# A nanobody interface on a MaoC-like domain

A phenylalanine on a β-strand is the only aromatic residue of the site considered here, on a MaoC-like domain-containing protein from unclassified Chloroflexota. Charged and polar residues flank it in the sequence.

Target sequence: MYFEEFSQGDKFTTRSRVVTGTDIDIFAALTGATNALFLNEEFGKKQGFRGRIAPGMLILALAVGAQYSTGLFDHIVAFLGIDKLKFLSPVYPGDTIKYNVEVIEKRETERQGRGIVVFKWVGENQEGKSVLEAEGIFLIRKREIERA

Starting nanobody: QVQLVESGGGLVQAGDSLRLSCAASGRTSSVKSMAWFRQAPGKEREFVAAILLDNGETYYADSVRGRFTISKDNAKNTVNLRMNSLKSEDTAIYYCAAFPFGAVLIRRPRETLGYWGQGTQVTVSS

In silico complex, binder last:
């Protein structure tokens, strides 16, 4: 979507995605996030969880990925930042996550042809429980005017 | 560029079933999701059901889950809404919508995003 196609108050929900143990293993191997809490079922149980849990940063990465795959971000210029990030509930292998997305701010920039859109994200598991909240800040291209 | 025509509305009694259809024409290759919305007199337009066209995944408002079924007919380029166990609260104008994105639009307060039909009236009497 182009900048002009977003309006403040727009709400979207992404498709659901199962978070797997393989997802966690790949993320840990790629990033070095190899804490036993993420990799060892018995360690997770000793810490009071149902078993191993997904790293919060993986759940954040999946939020952004889910939005890229929808076409909402087809015309981004840049991902500028994340504000107010909170991890609210653990995510286990086998959980299904979807992301509720709201346009909370839309503003012009000094440079022509682009604008800023701020999205509020709430990740939600299969039980309706919030697992993540954040605000994503994007620079998005305006629709091209026909060139004479 | 995309035209949507709804059909199947009418007057029915509580407990009845009704099937709405939405035929899409024009540049339909750009459509990635389709949805039904409804608007009762004096109320805001509300989400009813949606389908993602790439994988057939469906989404429902809580008020209709288990009673309504959204489906697509690829051969006829149509999306249908089967409404079972209708209640007086289901009385509304039902709008078909088509979107160029693979996310489910839940609410748009003041602007139309995507393509919309003219709507079809469903009236459920007791």
């Amino acid at each position: 979507m182009y900048f002009e196609e977003f309006s403040q108050g727009d709400k979207f929900t992404t498709r659901s995605r199962v978070v797997t143990g393989t997802d966690i293993d790949i993320f840990a191997a790629l990033t070095g996030a190899t804490n036993a809490l993420f990799l060892n079922e018995e360690f997770g149980k000793k810490q009071g969880f149902r078993g191993r849990i997904a790293p919060g940063m993986l759940i954040l990465a999946l939020a952004v990925g889910a939005q890229y795959s929808t076409g909402l971000f087809d015309h981004i210029v840049a991902f500028l930042g994340i504000d107010k990030l909170k991890f609210l509930s653990p995510v286990y292998p086998g959980d299904t996550i979807k992301y509720n997305v709201e346009v909370i701010e839309k503003r012009e920039t000094e440079r022509q042809g682009r604008g800023i859109v701020v999205f509020k994200w709430v990740g939600e598991n299969q039980e309706g429980k919030s697992v993540l909240e954040a605000e994503g800040i994007f620079l998005i291209r305006k629709r091209e005017i026909e060139r004479a | 560029q995309v035209q949507l025509v709804e059909s199947g509305g009418g007057l029915v009694q509580a407990g009845d079933s009704l099937r709405l259809s939405c035929a899409a024409s024009g540049r339909t290759s750009s459509v990635k999701s389709m949805a039904w919305f409804r608007q009762a007199p004096g109320k805001e337009r509300e989400f009813v059901a949606a389908i993602l066209l790439d994988n057939g995944e469906t989404y429902y408002a809580d008020s209709v889950r288990g009673r309504f079924t959204i489906s697509k007919d690829n051969a006829k380029n149509t999306v249908n809404l089967r409404m079972n166990s209708l209640k007086s609260e289901d009385t509304a104008i039902y709008y078909c919508a088509a979107f160029p994105f693979g996310a489910v639009l839940i609410r748009r307060p003041r602007e139309t995003l995507g393509y919309w039909g003219q709507g079809t009236q469903v009236t459920v009497s007791s």

Residues are numbered sequentially along each chain, not by an antibody scheme. In the starting design, CDR3 residues Val104, Ile106 and Arg107 form backbone hydrogen bonds with the target strand at Thr13 and Lys11. Binder Phe101 rests on a hydrophobic patch of target Met1, Phe12 and Leu72, while Leu52 and Asp54 of CDR2 meet target Arg15.

All structures and outcomes are computed, not measured, with binding judged by a model's scoring of the interface. Each variant edits the best nanobody so far, called the reference, and is compared with it.

## CDR3 beside target Thr70 and Asp10

Gly102→Phe is predicted to boost binding and becomes the reference. Glycine offers only a backbone hydrogen bond to target Thr70. Phenylalanine keeps that bond and also packs against the threonine, whose methyl group plausibly makes a suitable partner for a nonpolar ring.

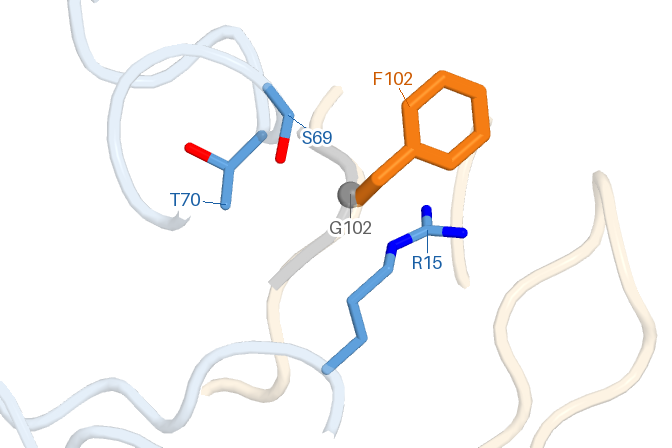
Gly102→Phe near target Arg15, Ser69 and Thr70, with the old side chain in gray, the new one in orange and target residues in blue. The close-ups each come from a single predicted structure, whose polar contacts are dashed; a bond that most other predictions lack is treated as absent in the text.

Pro109→Ser/Arg110→Lys outperforms the reference in silico, and both edits are carried forward. Where proline lies against target Gly9, serine hydrogen-bonds to target Asp10 and the Gln8 backbone. One bond to Asp10 uses the serine backbone, which has the amide hydrogen that proline lacks. Binder Lys110 only grazes target Ser7, replacing an arginine with no stable contact. The contacts point toward position 109, but the two effects are not separated.

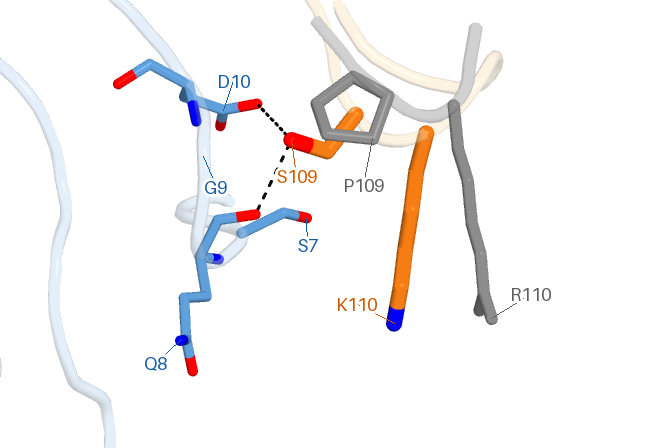
Pro109→Ser/Arg110→Lys beside target Ser7, Gln8, Gly9 and Asp10.

## The hydrophobic patch

Phe101→Asn is strongly disfavored by the calculation. The original ring touches target Met1, Phe12 and Leu72, whereas the variant cannot be placed reliably on the target. A small polar amide is probably a poor substitute among these nonpolar side chains.

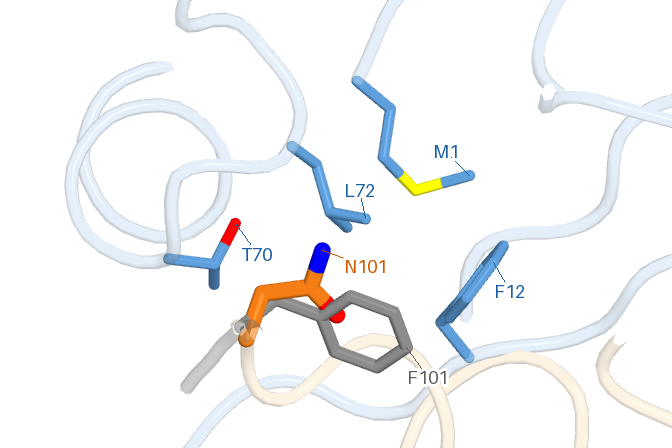
Phe101→Asn, laid onto the reference pose, with target Met1, Phe12, Thr70 and Leu72.

Asp54→Leu/Phe101→Leu is far inferior by the score, and again no dependable pose emerges. The edits remove both the carboxylate that pairs with target Arg15 and the ring on the patch. Leucine may be too small at position 101 despite being hydrophobic, but the lost salt bridge could equally be responsible.

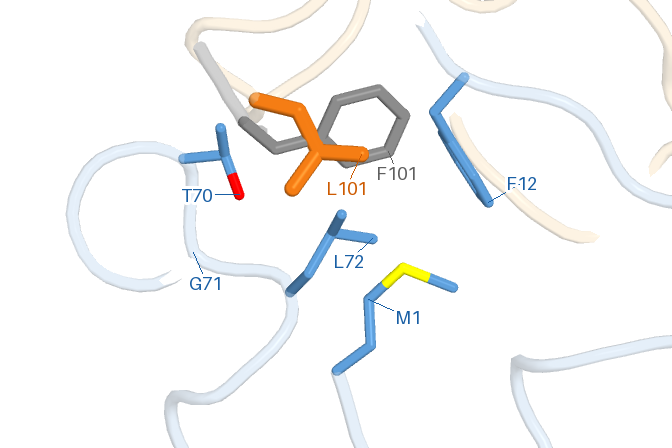
The Phe101→Leu edit among target Met1, Phe12, Thr70, Gly71 and Leu72.

## The target strand and its neighbors

Ser109→Lys is predicted to boost binding greatly, making this variant the reference. Serine's hydrogen bonds to target Gln8 and Asp10 disappear, and lysine finds no lasting partner in this model, so local contacts do not explain the gain. Elsewhere, binder Glu57 gains a hydrogen bond to target Ser16, and binder Tyr59 and Ala103 settle against target Thr13 and Leu72, respectively. This suggests that the nanobody as a whole sits somewhat differently.

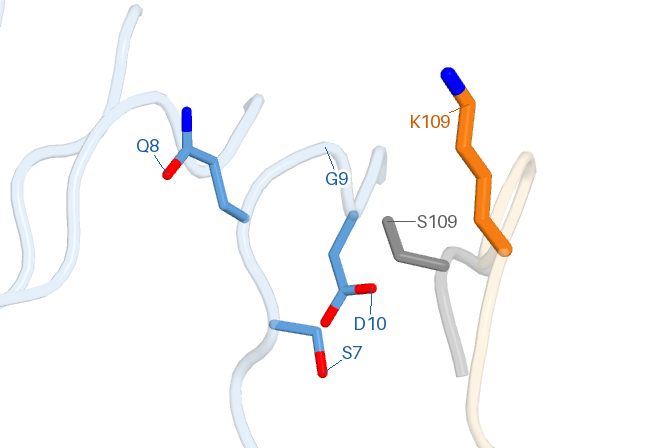
Ser109→Lys next to target Ser7, Gln8, Gly9 and Asp10.

Val104→Trp/Leu105→Tyr underperforms by a wide margin in silico. Tryptophan touches target Thr13 but lacks valine's backbone hydrogen bond to it. Tyrosine extends beyond leucine's contact with target Phe12 to reach Met1, Asp10 and Leu72, while binder Glu57 loses its hold on target Arg15 and Ser16. The added bulk may disturb the strand pairing at a cost that extra packing cannot repay.

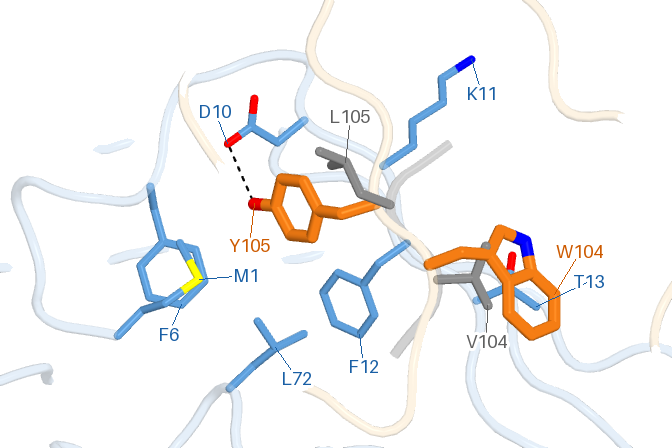
Val104→Trp/Leu105→Tyr with target Met1, Asp10, Phe12, Thr13 and Leu72.

The single edit Leu105→Glu is expected to diminish binding sharply. Leucine packs against target Phe12, whereas glutamate only brushes that ring and Lys11, and binder Ile106 also loses its packing on the lysine. No salt bridge forms, so the carboxylate probably gives up some hydration beside a nonpolar surface with little in return.

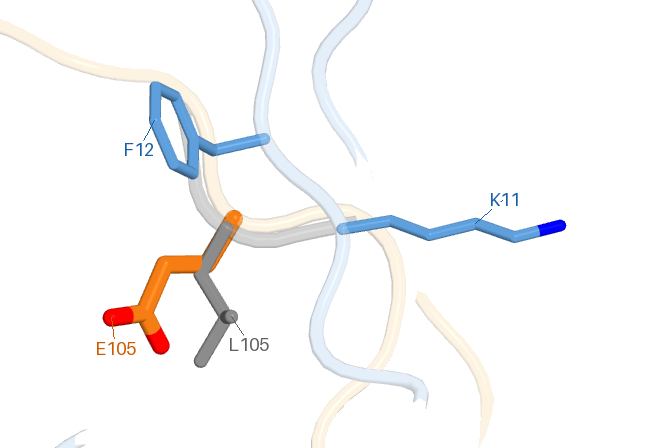
Leu105→Glu beside target Lys11 and Phe12.

With Phe102→Tyr/Ala103→Ser, the design is markedly inferior by the score. Tyrosine preserves the contacts with target Thr70 and adds packing on Arg15. Serine stays against target Phe12 and Leu72 but trades alanine's packing on Thr70 for a hydrogen bond. A hydroxyl beside the hydrophobic patch may be costly, as may a closer approach of binder Arg107 to the likewise positive target Lys11. Neither edit can be blamed alone.

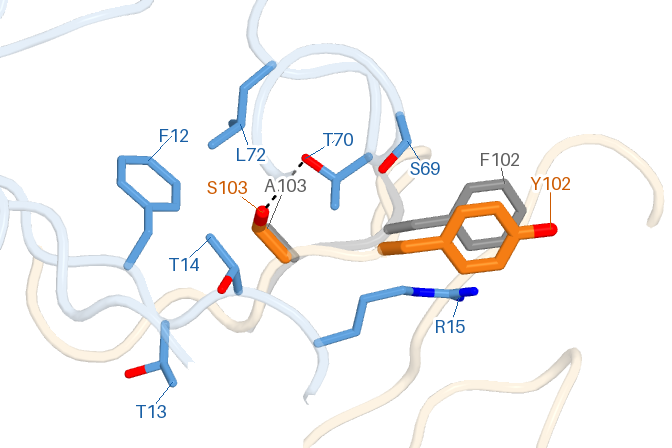
Phe102→Tyr/Ala103→Ser with target Phe12, Arg15, Thr70 and Leu72.

## CDR2 at target Arg15

Leu52→Phe leaves predicted binding essentially unchanged, and the reference keeps leucine. Either side chain lies against target Arg15. Binder Asn55 gains a hydrogen bond to that arginine, while binder Phe101 loses contact with target Met1 and Phe12, so gains and losses may cancel.

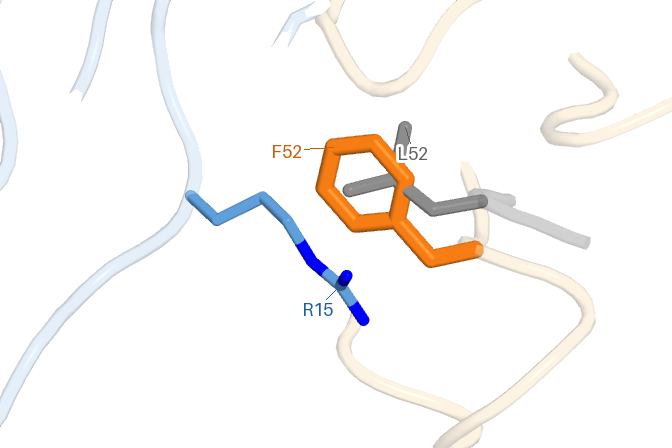
Leu52→Phe against target Arg15.

Leu52→Gly is heavily disfavored by the calculation and yields no trustworthy pose. Glycine has no side chain to replace leucine's packing on target Arg15. Together with the tolerance of phenylalanine, this suggests that the long arginine side chain needs a substantial nonpolar surface to rest on.

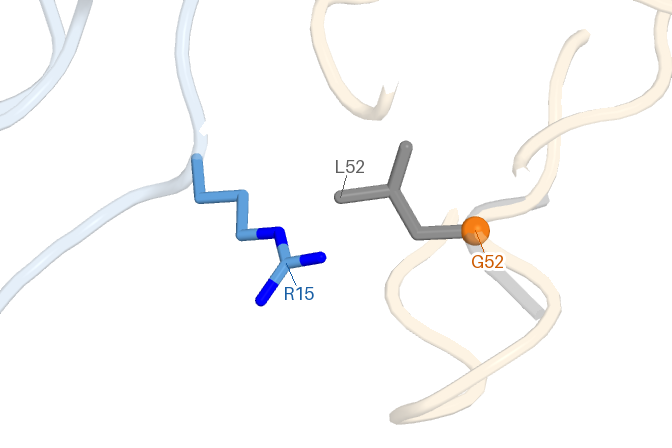
Leu52→Gly beside target Arg15.

## Central CDR3 at target Thr70 and Lys11

The reversion Phe102→Gly underperforms in silico, so phenylalanine stays. The backbone hydrogen bond to target Thr70 survives, but the packing against it is lost. The ring thus appears to remain useful after the edits at binder positions 109 and 110.

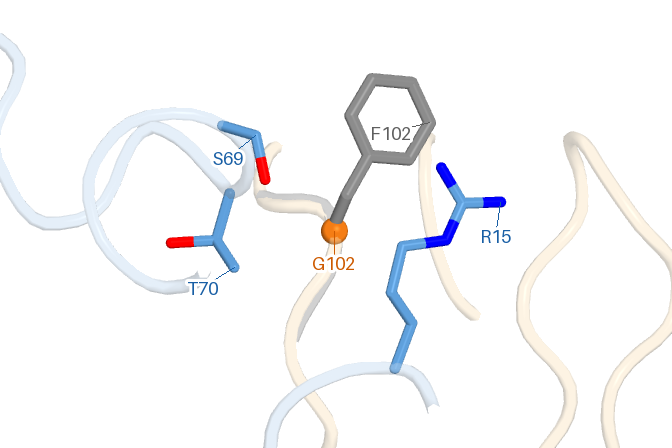
Phe102→Gly near target Arg15, Ser69 and Thr70.

Ile106→Phe is predicted to diminish binding substantially. The backbone still bonds to target Lys11, but the side chain moves from that lysine to Thr13. Binder Tyr59 loses its own contact with Thr13, binder Phe102 stops packing on target Thr70, and binder Arg107 loses a hydrogen bond to target Gly9. The larger ring seems to displace neighbors that isoleucine accommodates.

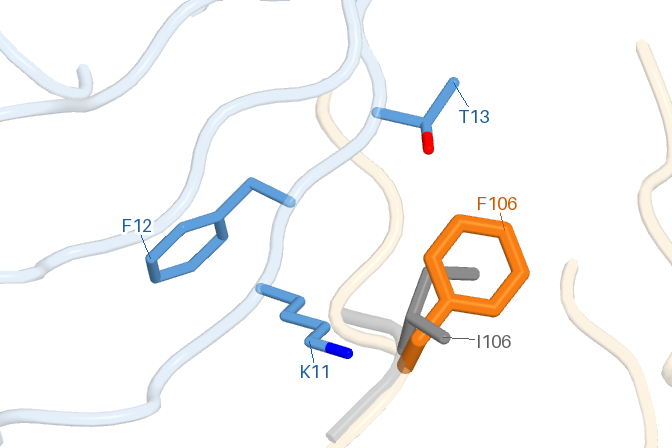
Ile106→Phe along target Lys11, Phe12 and Thr13.

## Both loops, from target Asp10 to Arg15

Asn55→Thr/Leu105→Val is superior by the score and becomes the reference. Threonine, like asparagine, makes only glancing contact with target Arg15, and valine retains leucine's packing on target Phe12. Around that ring, binder Ile106 and Arg108 gain contact as Phe101 and Ala103 lose it. The smaller valine may let CDR3 repack, although its effect cannot be separated from that of threonine.

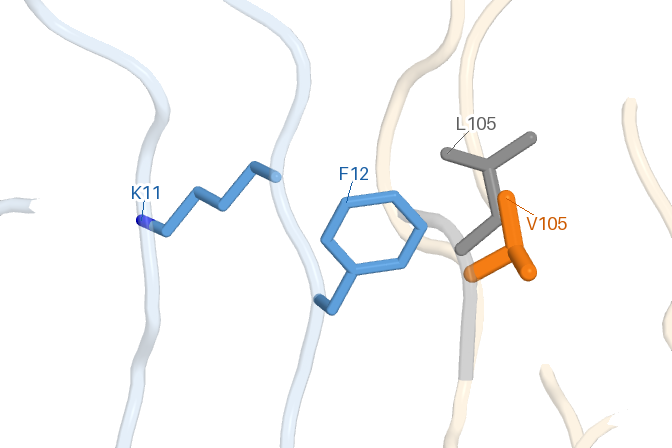
The Leu105→Val edit beside target Lys11 and Phe12.

Leu52→Ala/Lys109→His underperforms severely in silico. Alanine scarcely reaches target Arg15, against which leucine packs. In the current reference, binder Lys109 touches target Ser7 and makes a backbone hydrogen bond to target Asp10; histidine keeps the bond but shifts to target Gly9. Lost support for the arginine would agree with the glycine result at position 52, though histidine may contribute.

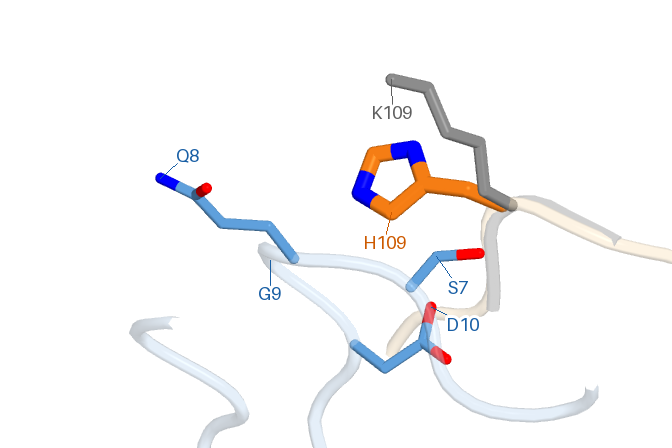
The Lys109→His edit with target Ser7, Gln8, Gly9 and Asp10.

Phe102→Trp/Arg108→Phe is favored by the calculation, and both edits enter the reference. Tryptophan maintains the packing on target Arg15 and Thr70 and the backbone bond to the latter. Binder Phe108 gives up arginine's salt bridge with target Asp10, hydrogen bond to Glu5 and contact with Phe12, and lies against target Met1, Asp10 and Leu72. Covering more of the hydrophobic patch may outweigh polar bonds that compete with water, but the broader ring at position 102 could also supply the gain.

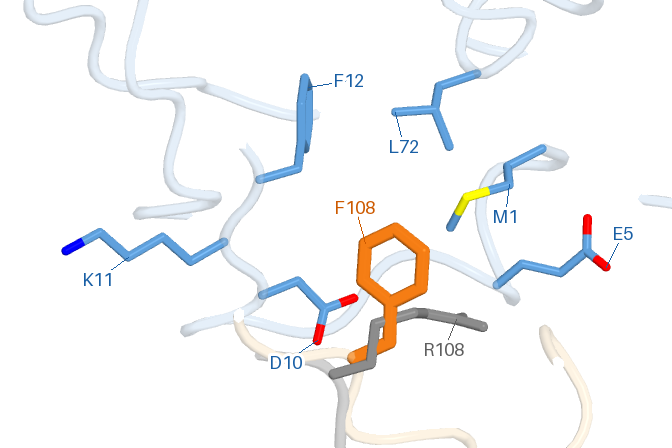
The Arg108→Phe edit among target Met1, Glu5, Asp10, Phe12 and Leu72.

For Leu52→Lys, the calculation predicts greatly diminished binding, and the edit is not kept. Leucine's packing on target Arg15 gives way to a complex with no reliable pose. Lysine has ample length, so the likely problem is its positive charge next to that of the arginine.

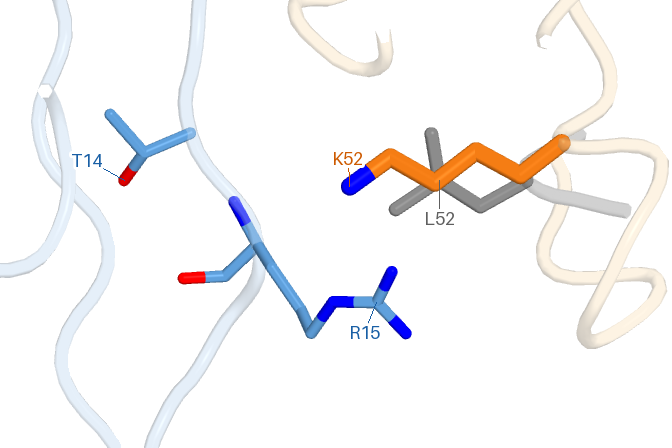
Leu52→Lys near target Thr14 and Arg15.

## The interface as a whole

The best design has the sequence: QVQLVESGGGLVQAGDSLRLSCAASGRTSSVKSMAWFRQAPGKEREFVAAILLDTGETYYADSVRGRFTISKDNAKNTVNLRMNSLKSEDTAIYYCAAFPFWAVVIRFKKETLGYWGQGTQVTVSS

It carries Asn55→Thr/Gly102→Trp/Leu105→Val/Arg108→Phe/Pro109→Lys/Arg110→Lys. It is far superior to the starting nanobody by the score, and its interface is modelled with confidence.

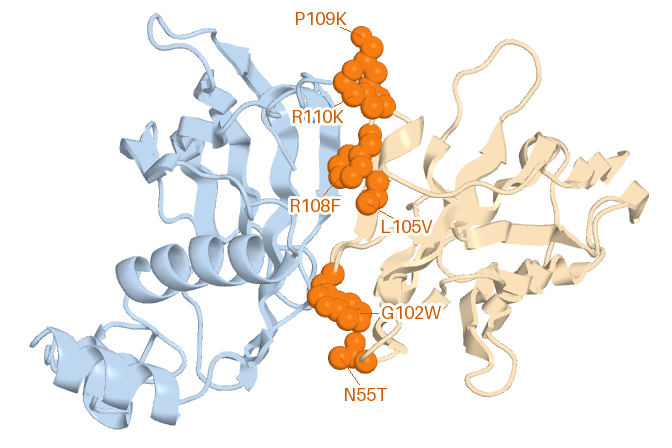
The whole final complex, with the target in pale blue, the binder in pale orange and side chains that differ from the start as orange spheres.

The predictions favor a binder whose CDR3 backbone pairs with target Lys11 and Thr13 through positions 104, 106 and 107, and with target Thr70 through position 102. On this frame, they favor phenylalanine at 101 against target Met1 and Leu72, and phenylalanine or tryptophan at 102. Aliphatic residues suit positions 103 to 106. Valine at 105, phenylalanine at 108 and tryptophan at 102 are each supported only as part of a paired edit. Lysine is preferred at 109, for reasons its own contacts do not reveal. In CDR2, target Arg15 is best met by leucine or phenylalanine at 52, with binder Asp54 retained as its salt-bridge partner.

The calculations argue against a tiny or positive residue at 52, a small polar one at 101, a negative charge at 105 and a ring at 106. They also disfavor aromatics introduced together at 104 and 105, or hydroxyls added together at 102 and 103. Overall, the predictions favor nonpolar packing that leaves the strand pairing intact, and additional contacts alone do not ensure a gain.